# Editing an antibody Fv against an archaeal TATA-box-binding protein

The starting design is an antibody Fv, with variable domains VH and VL, modelled against TATA-box-binding protein from a Hadesarchaea archaeon.

Target sequence: MVVSVTYEGTKFNLEKLATIDGTRYDSENFPGVVYKSELPRAAFLIFSSGKMNCVGVKSIEDAKLAIKRLTRKLRPAW

Starting design: VH: EVHLQQSGPELVKPGASVKMSCKTSGYDILEYSMHWMKQSHGKSLEWIGGIYAVYGYGTYNQKFKVRATLTVGRSSSTAYMDLRSLTSEDSAVYYCVRGELPGDYGLDVWGAGTTVTVSS VL: DIVLTQSPGSLTVSLGQRATISCRASESKRNGWSNDVHWYQQKPGQSPKLLIYRASNLAFGIPARFNGSGSGTDFALTINPVEADDVATYFCQQSYNFIETFGGGTKLEIK

Backbone model:
Amino acid sequence: MVVSVTYEGTKFNLEKLATIDGTRYDSENFPGVVYKSELPRAAFLIFSSGKMNCVGVKSIEDAKLAIKRLTRKLRPAW
Amino acid sequence: EVHLQQSGPELVKPGASVKMSCKTSGYDILEYSMHWMKQSHGKSLEWIGGIYAVYGYGTYNQKFKVRATLTVGRSSSTAYMDLRSLTSEDSAVYYCVRGELPGDYGLDVWGAGTTVTVSS
Amino acid sequence: DIVLTQSPGSLTVSLGQRATISCRASESKRNGWSNDVHWYQQKPGQSPKLLIYRASNLAFGIPARFNGSGSGTDFALTINPVEADDVATYFCQQSYNFIETFGGGTKLEIK
């Protein structure tokens, strides 16, 4: 399943996010950071605009957990 | 079962455009990327570009960026490639290929290919 | 841009022997993402088929006689023992900076 989140009025520093283990980022080729979560298994597309897509989760509860854990990881670059 | 059904062969004149389709079944197209590859007879595979249906963004090989457009019809679960200004060097087999996010698990499901022949 | 250089361009072996195909990447990923390659088999008249992903993992349904190894910039595909059904062209590929790059291919033939 796909879950989308938008943080209104918030922008992500993608260069700073790219220093986090498990991220892939190249602004010349893709405008967002890709992050892999293993528990629960999910992939995230994270954009400087404050948009985030959580992909491949099996339930809304798993999506909420994955987003919560990721948000904690991202907070220094928020 | 996961399947990619590609549109039939194309015979066109130089300067024409073609739009190829890749209909997906057996999975949620929003959870994967879709890539397009060119293979001239007897040669290696050349990546044209990829699209992420969940976001609608395409990433392109610079060689093709001006002439190729990748799109996805979400409701029809179909990916498309529009290739313009064709020359004889574009005669090739074109594959659609599924990739996983974040894209480090390889290209696991391939279409059978669409043969394009450009002749005067 | 990453370049994948395969060697040899073609390889002829006897049934039951070992075949080894090499793939070298021009650079390694800087941000901690693996620069591991994936391996594909393409038989005449067919689409490519994924054999090995992330350097050393067998794709679903692939026999254990296919083995991938390597890391960083140097990777190899080993087929042992080689069987008649292995006549094909083999490609390495990687994903780097959202760009997909293939090696030039290695044709395997049986003598």

Numbering runs sequentially along each chain, and binder residues carry the prefix VH or VL. The Fv lies across the target's strands and adjoining loops. CDR-H1 and CDR-H2 cover target Val2, Phe30, Phe47 and Val55, while CDR-H3 reaches target Lys36 and Arg41. The VL loops meet the target loop around Arg24 and Asp26.

All structures and outcomes here are computed, with each effect judged by comparing predicted interfaces, and none is measured. Each step edits the best design so far, called the parent sequence.

## CDR-H3 and the target's strands

Step 1 combines VH Pro102Val and VH Gly103Glu. The proline lies against target Val34 and Lys36, with a backbone hydrogen bond to Arg24, which the glycine only grazes. The binder bearing both edits is predicted to engage the target more tightly than the parent sequence, and both are kept.

VH Val102 contacts target Lys36 and Ala43. VH Glu103 forms a salt bridge with Lys36, though it also approaches the like-charged target Glu38. VL Gly32 gains a backbone hydrogen bond to target Arg24, while VH Glu100 loses its salt bridge to target Arg41. The new charge pair may help, but neither edit is tested alone.

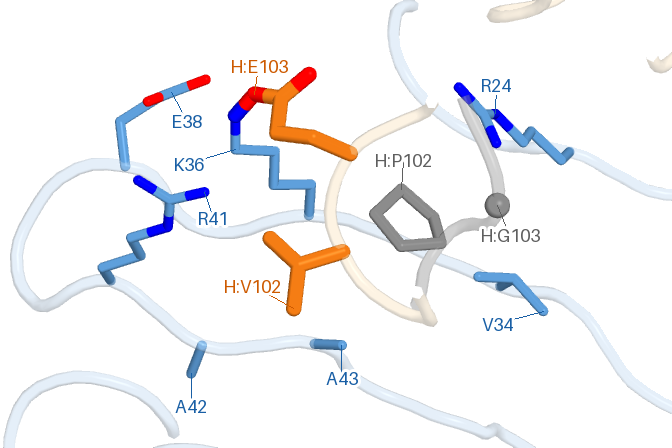
VH Pro102Val and Gly103Glu near target Arg24, Lys36, Glu38 and Ala43, with old side chains in gray, new ones in orange and target residues in blue. These views use one predicted model apiece and draw its polar contacts as dashes; only those that persist from model to model count as bonds in the text.

Step 2 makes VH Leu101Ile, where the leucine rests on target Val55. This variant is expected to bind more tightly and becomes the parent sequence. The isoleucine contacts target Ala43 instead. Branching closer to the backbone probably suits this hydrophobic patch while preserving the residue's size.

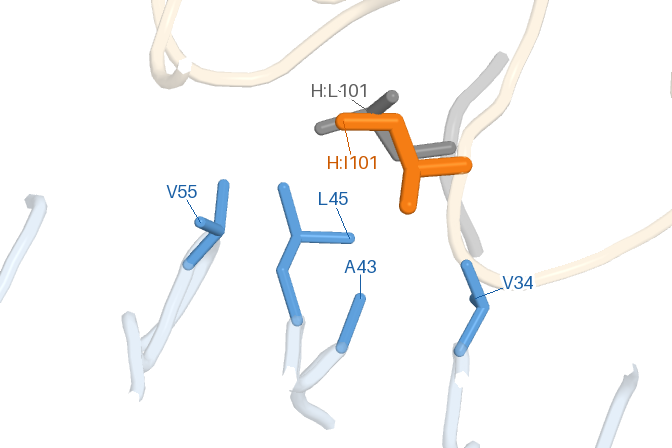
VH Leu101Ile with target Val34, Ala43, Leu45 and Val55.

## Across the three VH loops

Step 3 pairs VH Tyr57Phe with VH Asp104Glu. The tyrosine covers target Phe30 and Pro31, and the aspartate now only brushes target Arg24. The pair is predicted to reduce affinity and is dropped. The phenylalanine keeps both contacts, and the glutamate forms salt bridges with target Arg24 and Lys36. These contacts do not explain the decline, so extra salt bridges are no guarantee of improvement.

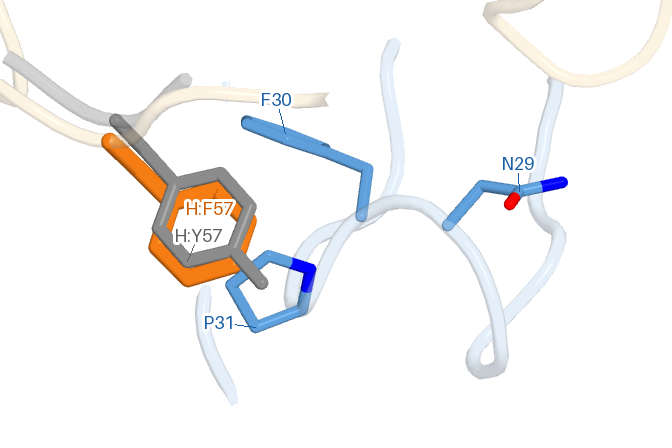
VH Tyr57Phe with target Asn29, Phe30 and Pro31.

Step 4 combines VH Glu31Phe and VL Asn31Ala. The glutamate hydrogen-bonds to the backbone of target Met1 and touches Val55 and Gly56, while the asparagine skims target Thr23, Arg24 and Tyr25. The edited binder is predicted to engage far less tightly, and the parent sequence stands. The model cannot place the binder with confidence. Phenylalanine cannot make the glutamate's hydrogen bond, a plausible cause, although either edit could be responsible.

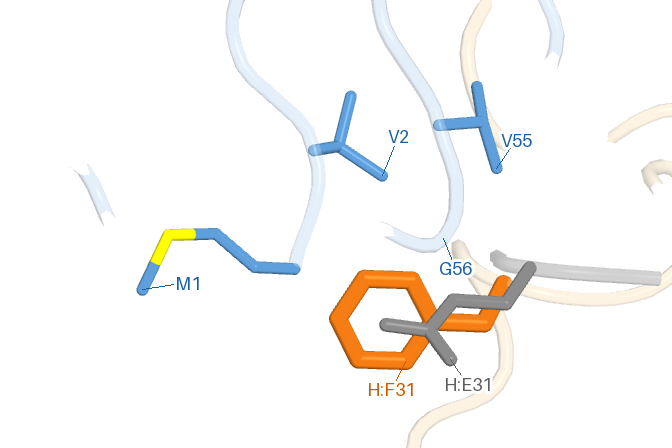
VH Glu31Phe with target Met1, Val2, Val55 and Gly56.

Step 5 makes VH Thr59Leu. The threonine sits against target Asn29 and hydrogen-bonds to its backbone. Predicted binding is far weaker, so the edit is discarded. Leucine touches target Asn29 and Phe30 but has no hydroxyl, and the bond from VL Gly32 to target Arg24 also disappears. Added nonpolar contact seems a poor exchange for a well-placed hydrogen bond.

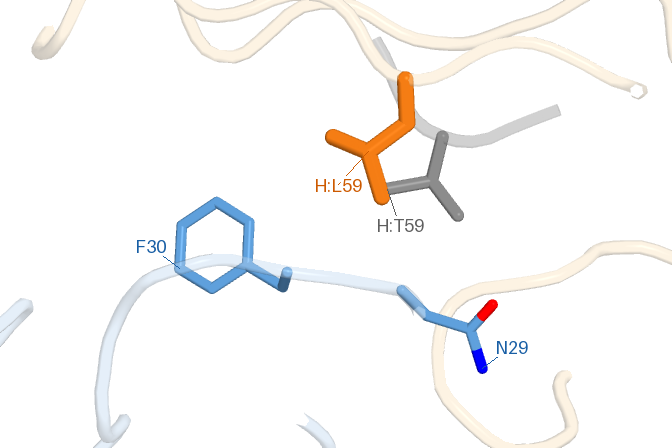
VH Thr59Leu with target Asn29 and Phe30.

Step 6 pairs VH Val102Thr with VH Glu103Pro. The valine contacts target Lys36 and Ala43, and in this parent the glutamate forms salt bridges with Lys36 and Arg41. The pair is computed to be about neutral for affinity and is not adopted. Threonine retains the Lys36 contact, while proline makes no lasting contact. VH Asp104 gains a salt bridge to target Arg24, which may compensate. The bridges from VH Glu103 therefore appear replaceable.

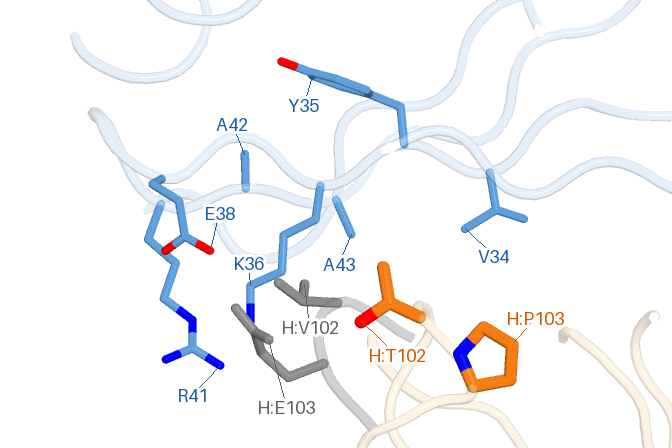
VH Val102Thr and Glu103Pro with target Lys36, Glu38, Arg41 and Ala43.

## CDR-L1 and the rim of the interface

Step 7 combines VH Tyr57Ala and VL Asn31Arg. The tyrosine lies on target Phe30 and Pro31, and the asparagine lightly touches target Thr23 through Tyr25. The binder bearing both is predicted to engage more tightly and becomes the parent sequence. Alanine makes no persistent contact, and arginine only grazes target Ala18 and Thr19. The contacts offer no clear reason for the gain, but the aromatic ring is evidently dispensable in this combination.

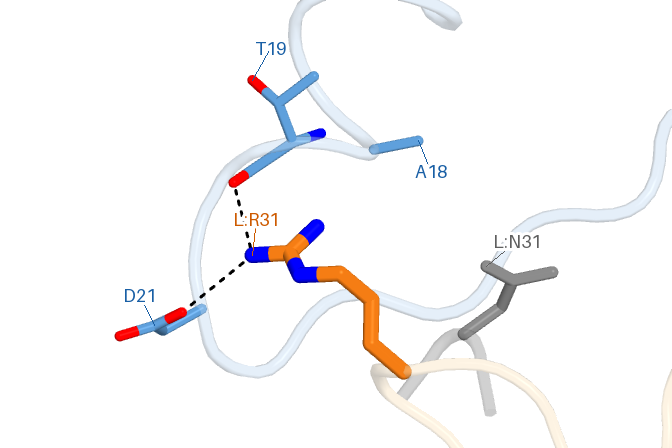
VL Asn31Arg with target Ala18, Thr19 and Asp21.

Step 8 combines VL Arg31Asn with VL Ser95Glu. The arginine has its light contact with target Ala18 and Thr19, and the serine has no regular partner. The variant is expected to bind less tightly and is set aside. Asparagine brushes target Thr23 and Arg24, and glutamate approaches Arg24 without forming a salt bridge. This pairing cannot separate the two effects.

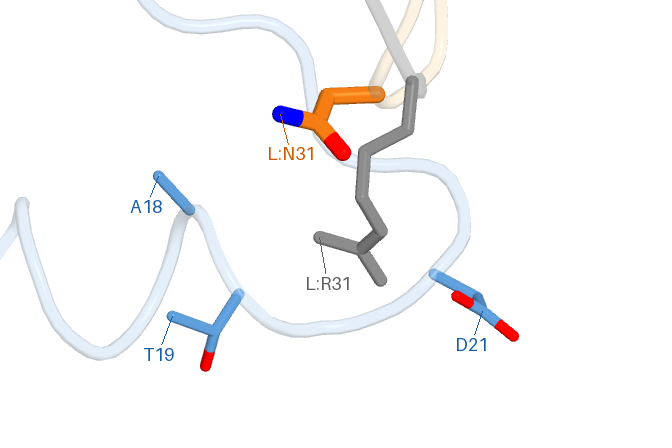
VL Arg31Asn, paired with VL Ser95Glu, near target Ala18, Thr19 and Asp21.

Step 9 makes VL Arg31Asn alone, removing the side chain that grazes target Ala18 and Thr19. The edit is predicted to reduce affinity, so the arginine stays. Asparagine finds no stable contact. This isolates a contribution from VL Arg31, perhaps through attraction to nearby target Asp21, although no salt bridge is seen. It does not establish whether VH Tyr57Ala helps by itself.

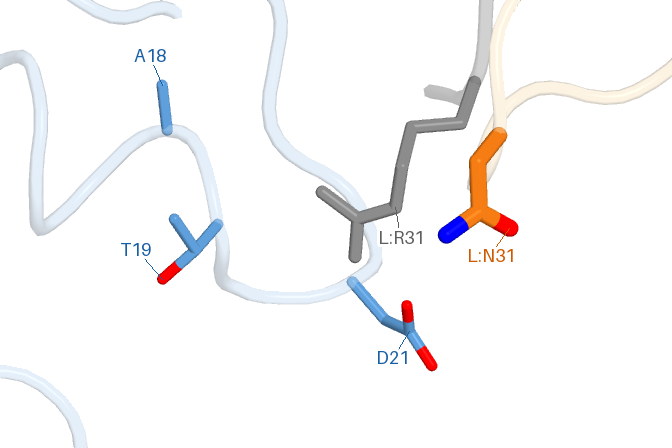
VL Arg31Asn alone with target Ala18, Thr19 and Asp21.

Step 10 pairs VL Arg31Asn with VL Asp36Leu. The arginine again starts beside target Ala18 and Thr19, while the aspartate has no consistent target contact. This binder is modelled as engaging far less tightly, and neither edit is kept. Asparagine skims target Gly22 and Thr23, and leucine presses against Arg24. The drop exceeds that of the reversion alone, suggesting that an acid suits the surroundings of this positive residue better than a hydrophobic group does.

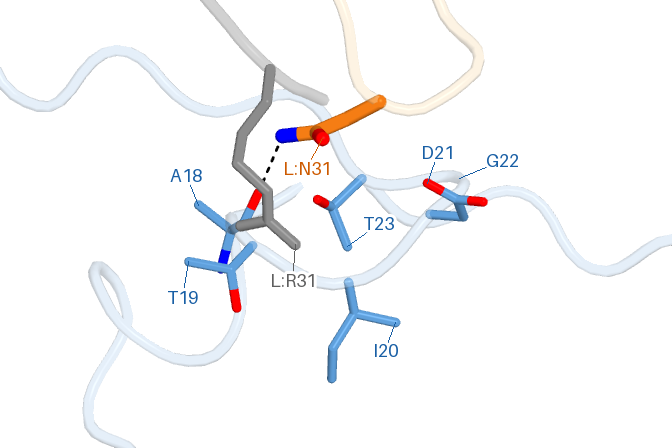
VL Arg31Asn with target Ala18 through Thr23, with the old binder laid onto the new pose.

## CDR-H2 and the hydrophobic face

Step 11 makes VH Tyr52Glu, replacing a ring that rests on target Phe30 and Leu45. Predicted binding is far weaker, and the tyrosine is retained. Glutamate scarcely reaches either residue. The likely cost is lost packing, together with a charge placed against a nonpolar surface.

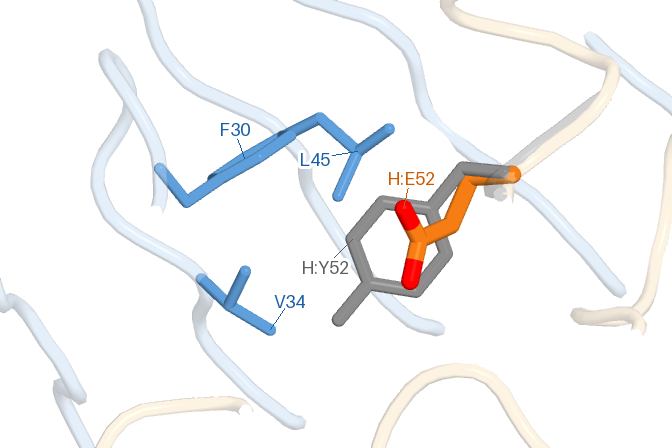
VH Tyr52Glu with target Phe30, Val34 and Leu45.

Step 12 combines VH Val54Met and VL Arg31Tyr. The valine fits against target Leu45, Asn53 and Val55, and the arginine lies at the edge of Ala18 and Thr19. The pair is predicted to reduce affinity sharply and is dropped. No reliable pose emerges. Methionine may be too long for the site, but the simultaneous loss of the arginine prevents assigning blame.

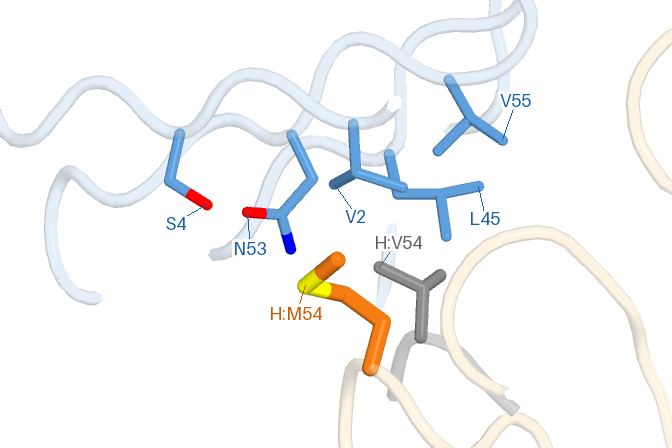
VH Val54Met with target Val2, Leu45, Asn53 and Val55.

## The Arg24 loop and the neighboring strands

Step 13 makes VL Ser34Gly, at a serine that only brushes target Arg24. The edited binder is expected to engage about as tightly as the parent sequence, which stays in place. Glycine remains just as peripheral. VL Gly32 loses its bond to target Arg24, while VH Glu103 and VH Asp104 gain salt bridges to target Arg24 and Lys36, respectively. These changes may offset one another.

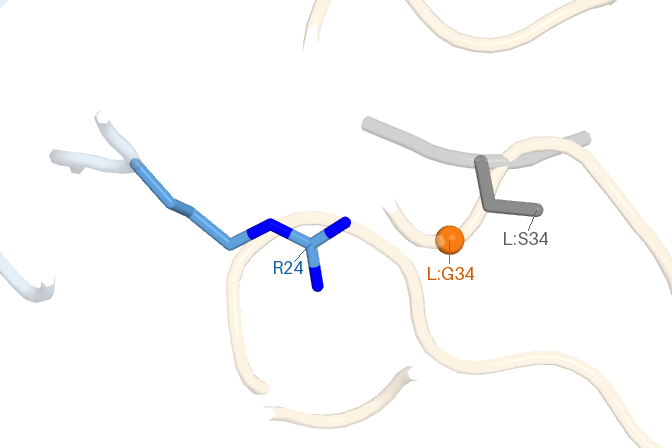
VL Ser34Gly with target Arg24.

Step 14 makes VH Val54Ala, shortening the side chain that contacts target Leu45, Asn53 and Val55. This variant is predicted to bind far less tightly and is discarded. Alanine gives up all three contacts and touches target Val2 instead. VH Glu31 also loses contact with target Val55. Valine probably fills a space that a single methyl group cannot.

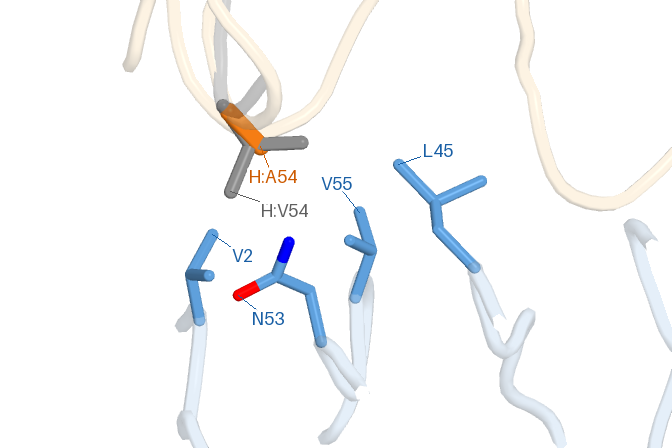
VH Val54Ala with target Val2, Leu45, Asn53 and Val55.

Step 15 makes VL Gly32Leu, at the residue whose backbone hydrogen-bonds to target Arg24. The computed loss of affinity is large, so glycine stays. Leucine loses the bond and finds no replacement contact. Since step 13 loses the same bond with little effect, the likelier problem is that a bulky residue disturbs a loop shape that glycine allows.

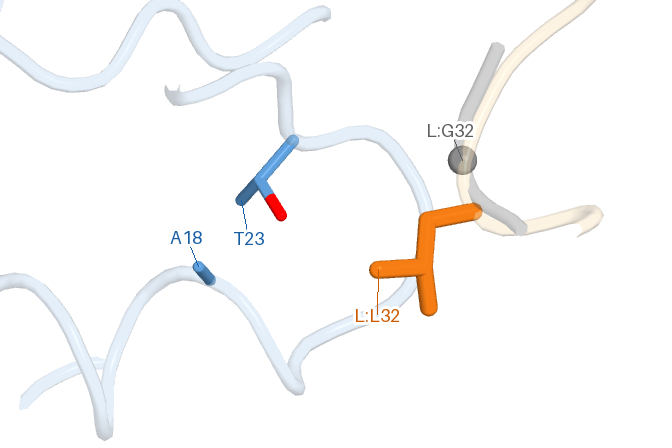
VL Gly32Leu with target Ala18 and Thr23.

Step 16 makes VL Phe98Tyr. The phenylalanine nestles among target Arg24, Tyr25, Asp26, Asn29, Phe30 and Val34. The binder bearing tyrosine is predicted to engage less tightly, and the edit is not kept. Tyrosine preserves most of the packing and hydrogen-bonds to the backbones of target Arg24 and Gly32. Those bonds may not repay the cost of stripping water from the hydroxyl and fitting it into a snug site.

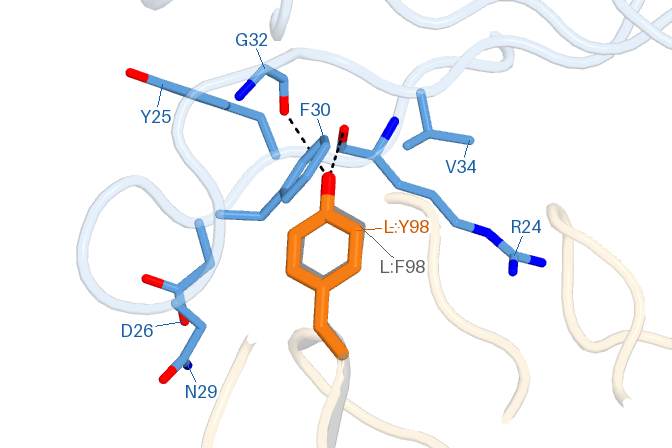
VL Phe98Tyr with target Arg24, Tyr25, Asp26, Phe30, Gly32 and Val34.

## What the target asks of a binder

The best design comes from step 7 and carries VH Tyr57Ala, Leu101Ile, Pro102Val and Gly103Glu, together with VL Asn31Arg. Its interface is modelled with confidence, and its predicted binding is far better than that of the starting design.

Final design: VH: EVHLQQSGPELVKPGASVKMSCKTSGYDILEYSMHWMKQSHGKSLEWIGGIYAVYGAGTYNQKFKVRATLTVGRSSSTAYMDLRSLTSEDSAVYYCVRGEIVEDYGLDVWGAGTTVTVSS VL: DIVLTQSPGSLTVSLGQRATISCRASESKRRGWSNDVHWYQQKPGQSPKLLIYRASNLAFGIPARFNGSGSGTDFALTINPVEADDVATYFCQQSYNFIETFGGGTKLEIK

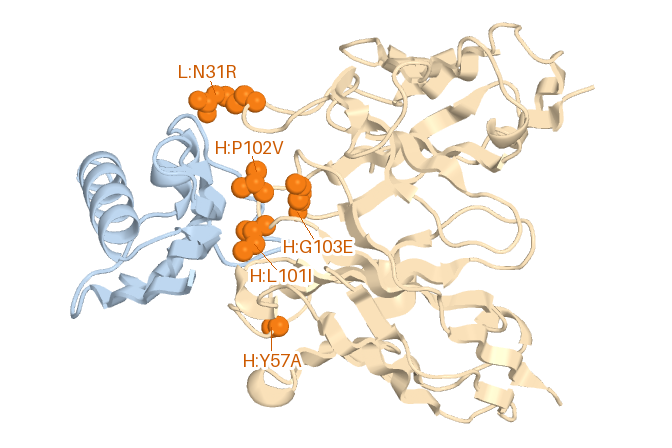
The whole final complex, with the target in pale blue, the binder in pale orange and side chains that differ from the start as orange spheres.

The predictions favor closely fitted side chains over the target's hydrophobic surface. These are aromatic VH Tyr52 on Phe30 and Leu45, branched VH Val54 and VH Ile101 around Val55, and VL Phe98 between the Arg24 loop and Val34. They also favor the hydroxyl of VH Thr59 at the backbone of target Asn29 and, less certainly, VH Glu31 at the backbone of target Met1.

Around target Arg24, Lys36 and Arg41, the favored designs keep an acidic CDR-H3, although individual salt bridges shift and no particular one is shown to be essential. In CDR-L1, the predictions prefer arginine at VL 31, glycine at VL 32 and probably aspartate at VL 36.

The changes to avoid are a charge at VH 52, a smaller residue at VH 54, a nonpolar replacement at VH 59, bulk at VL 32 and an added hydroxyl at VL 98. On this target, modelled affinity seems to depend more on fit than on adding hydrogen bonds or salt bridges.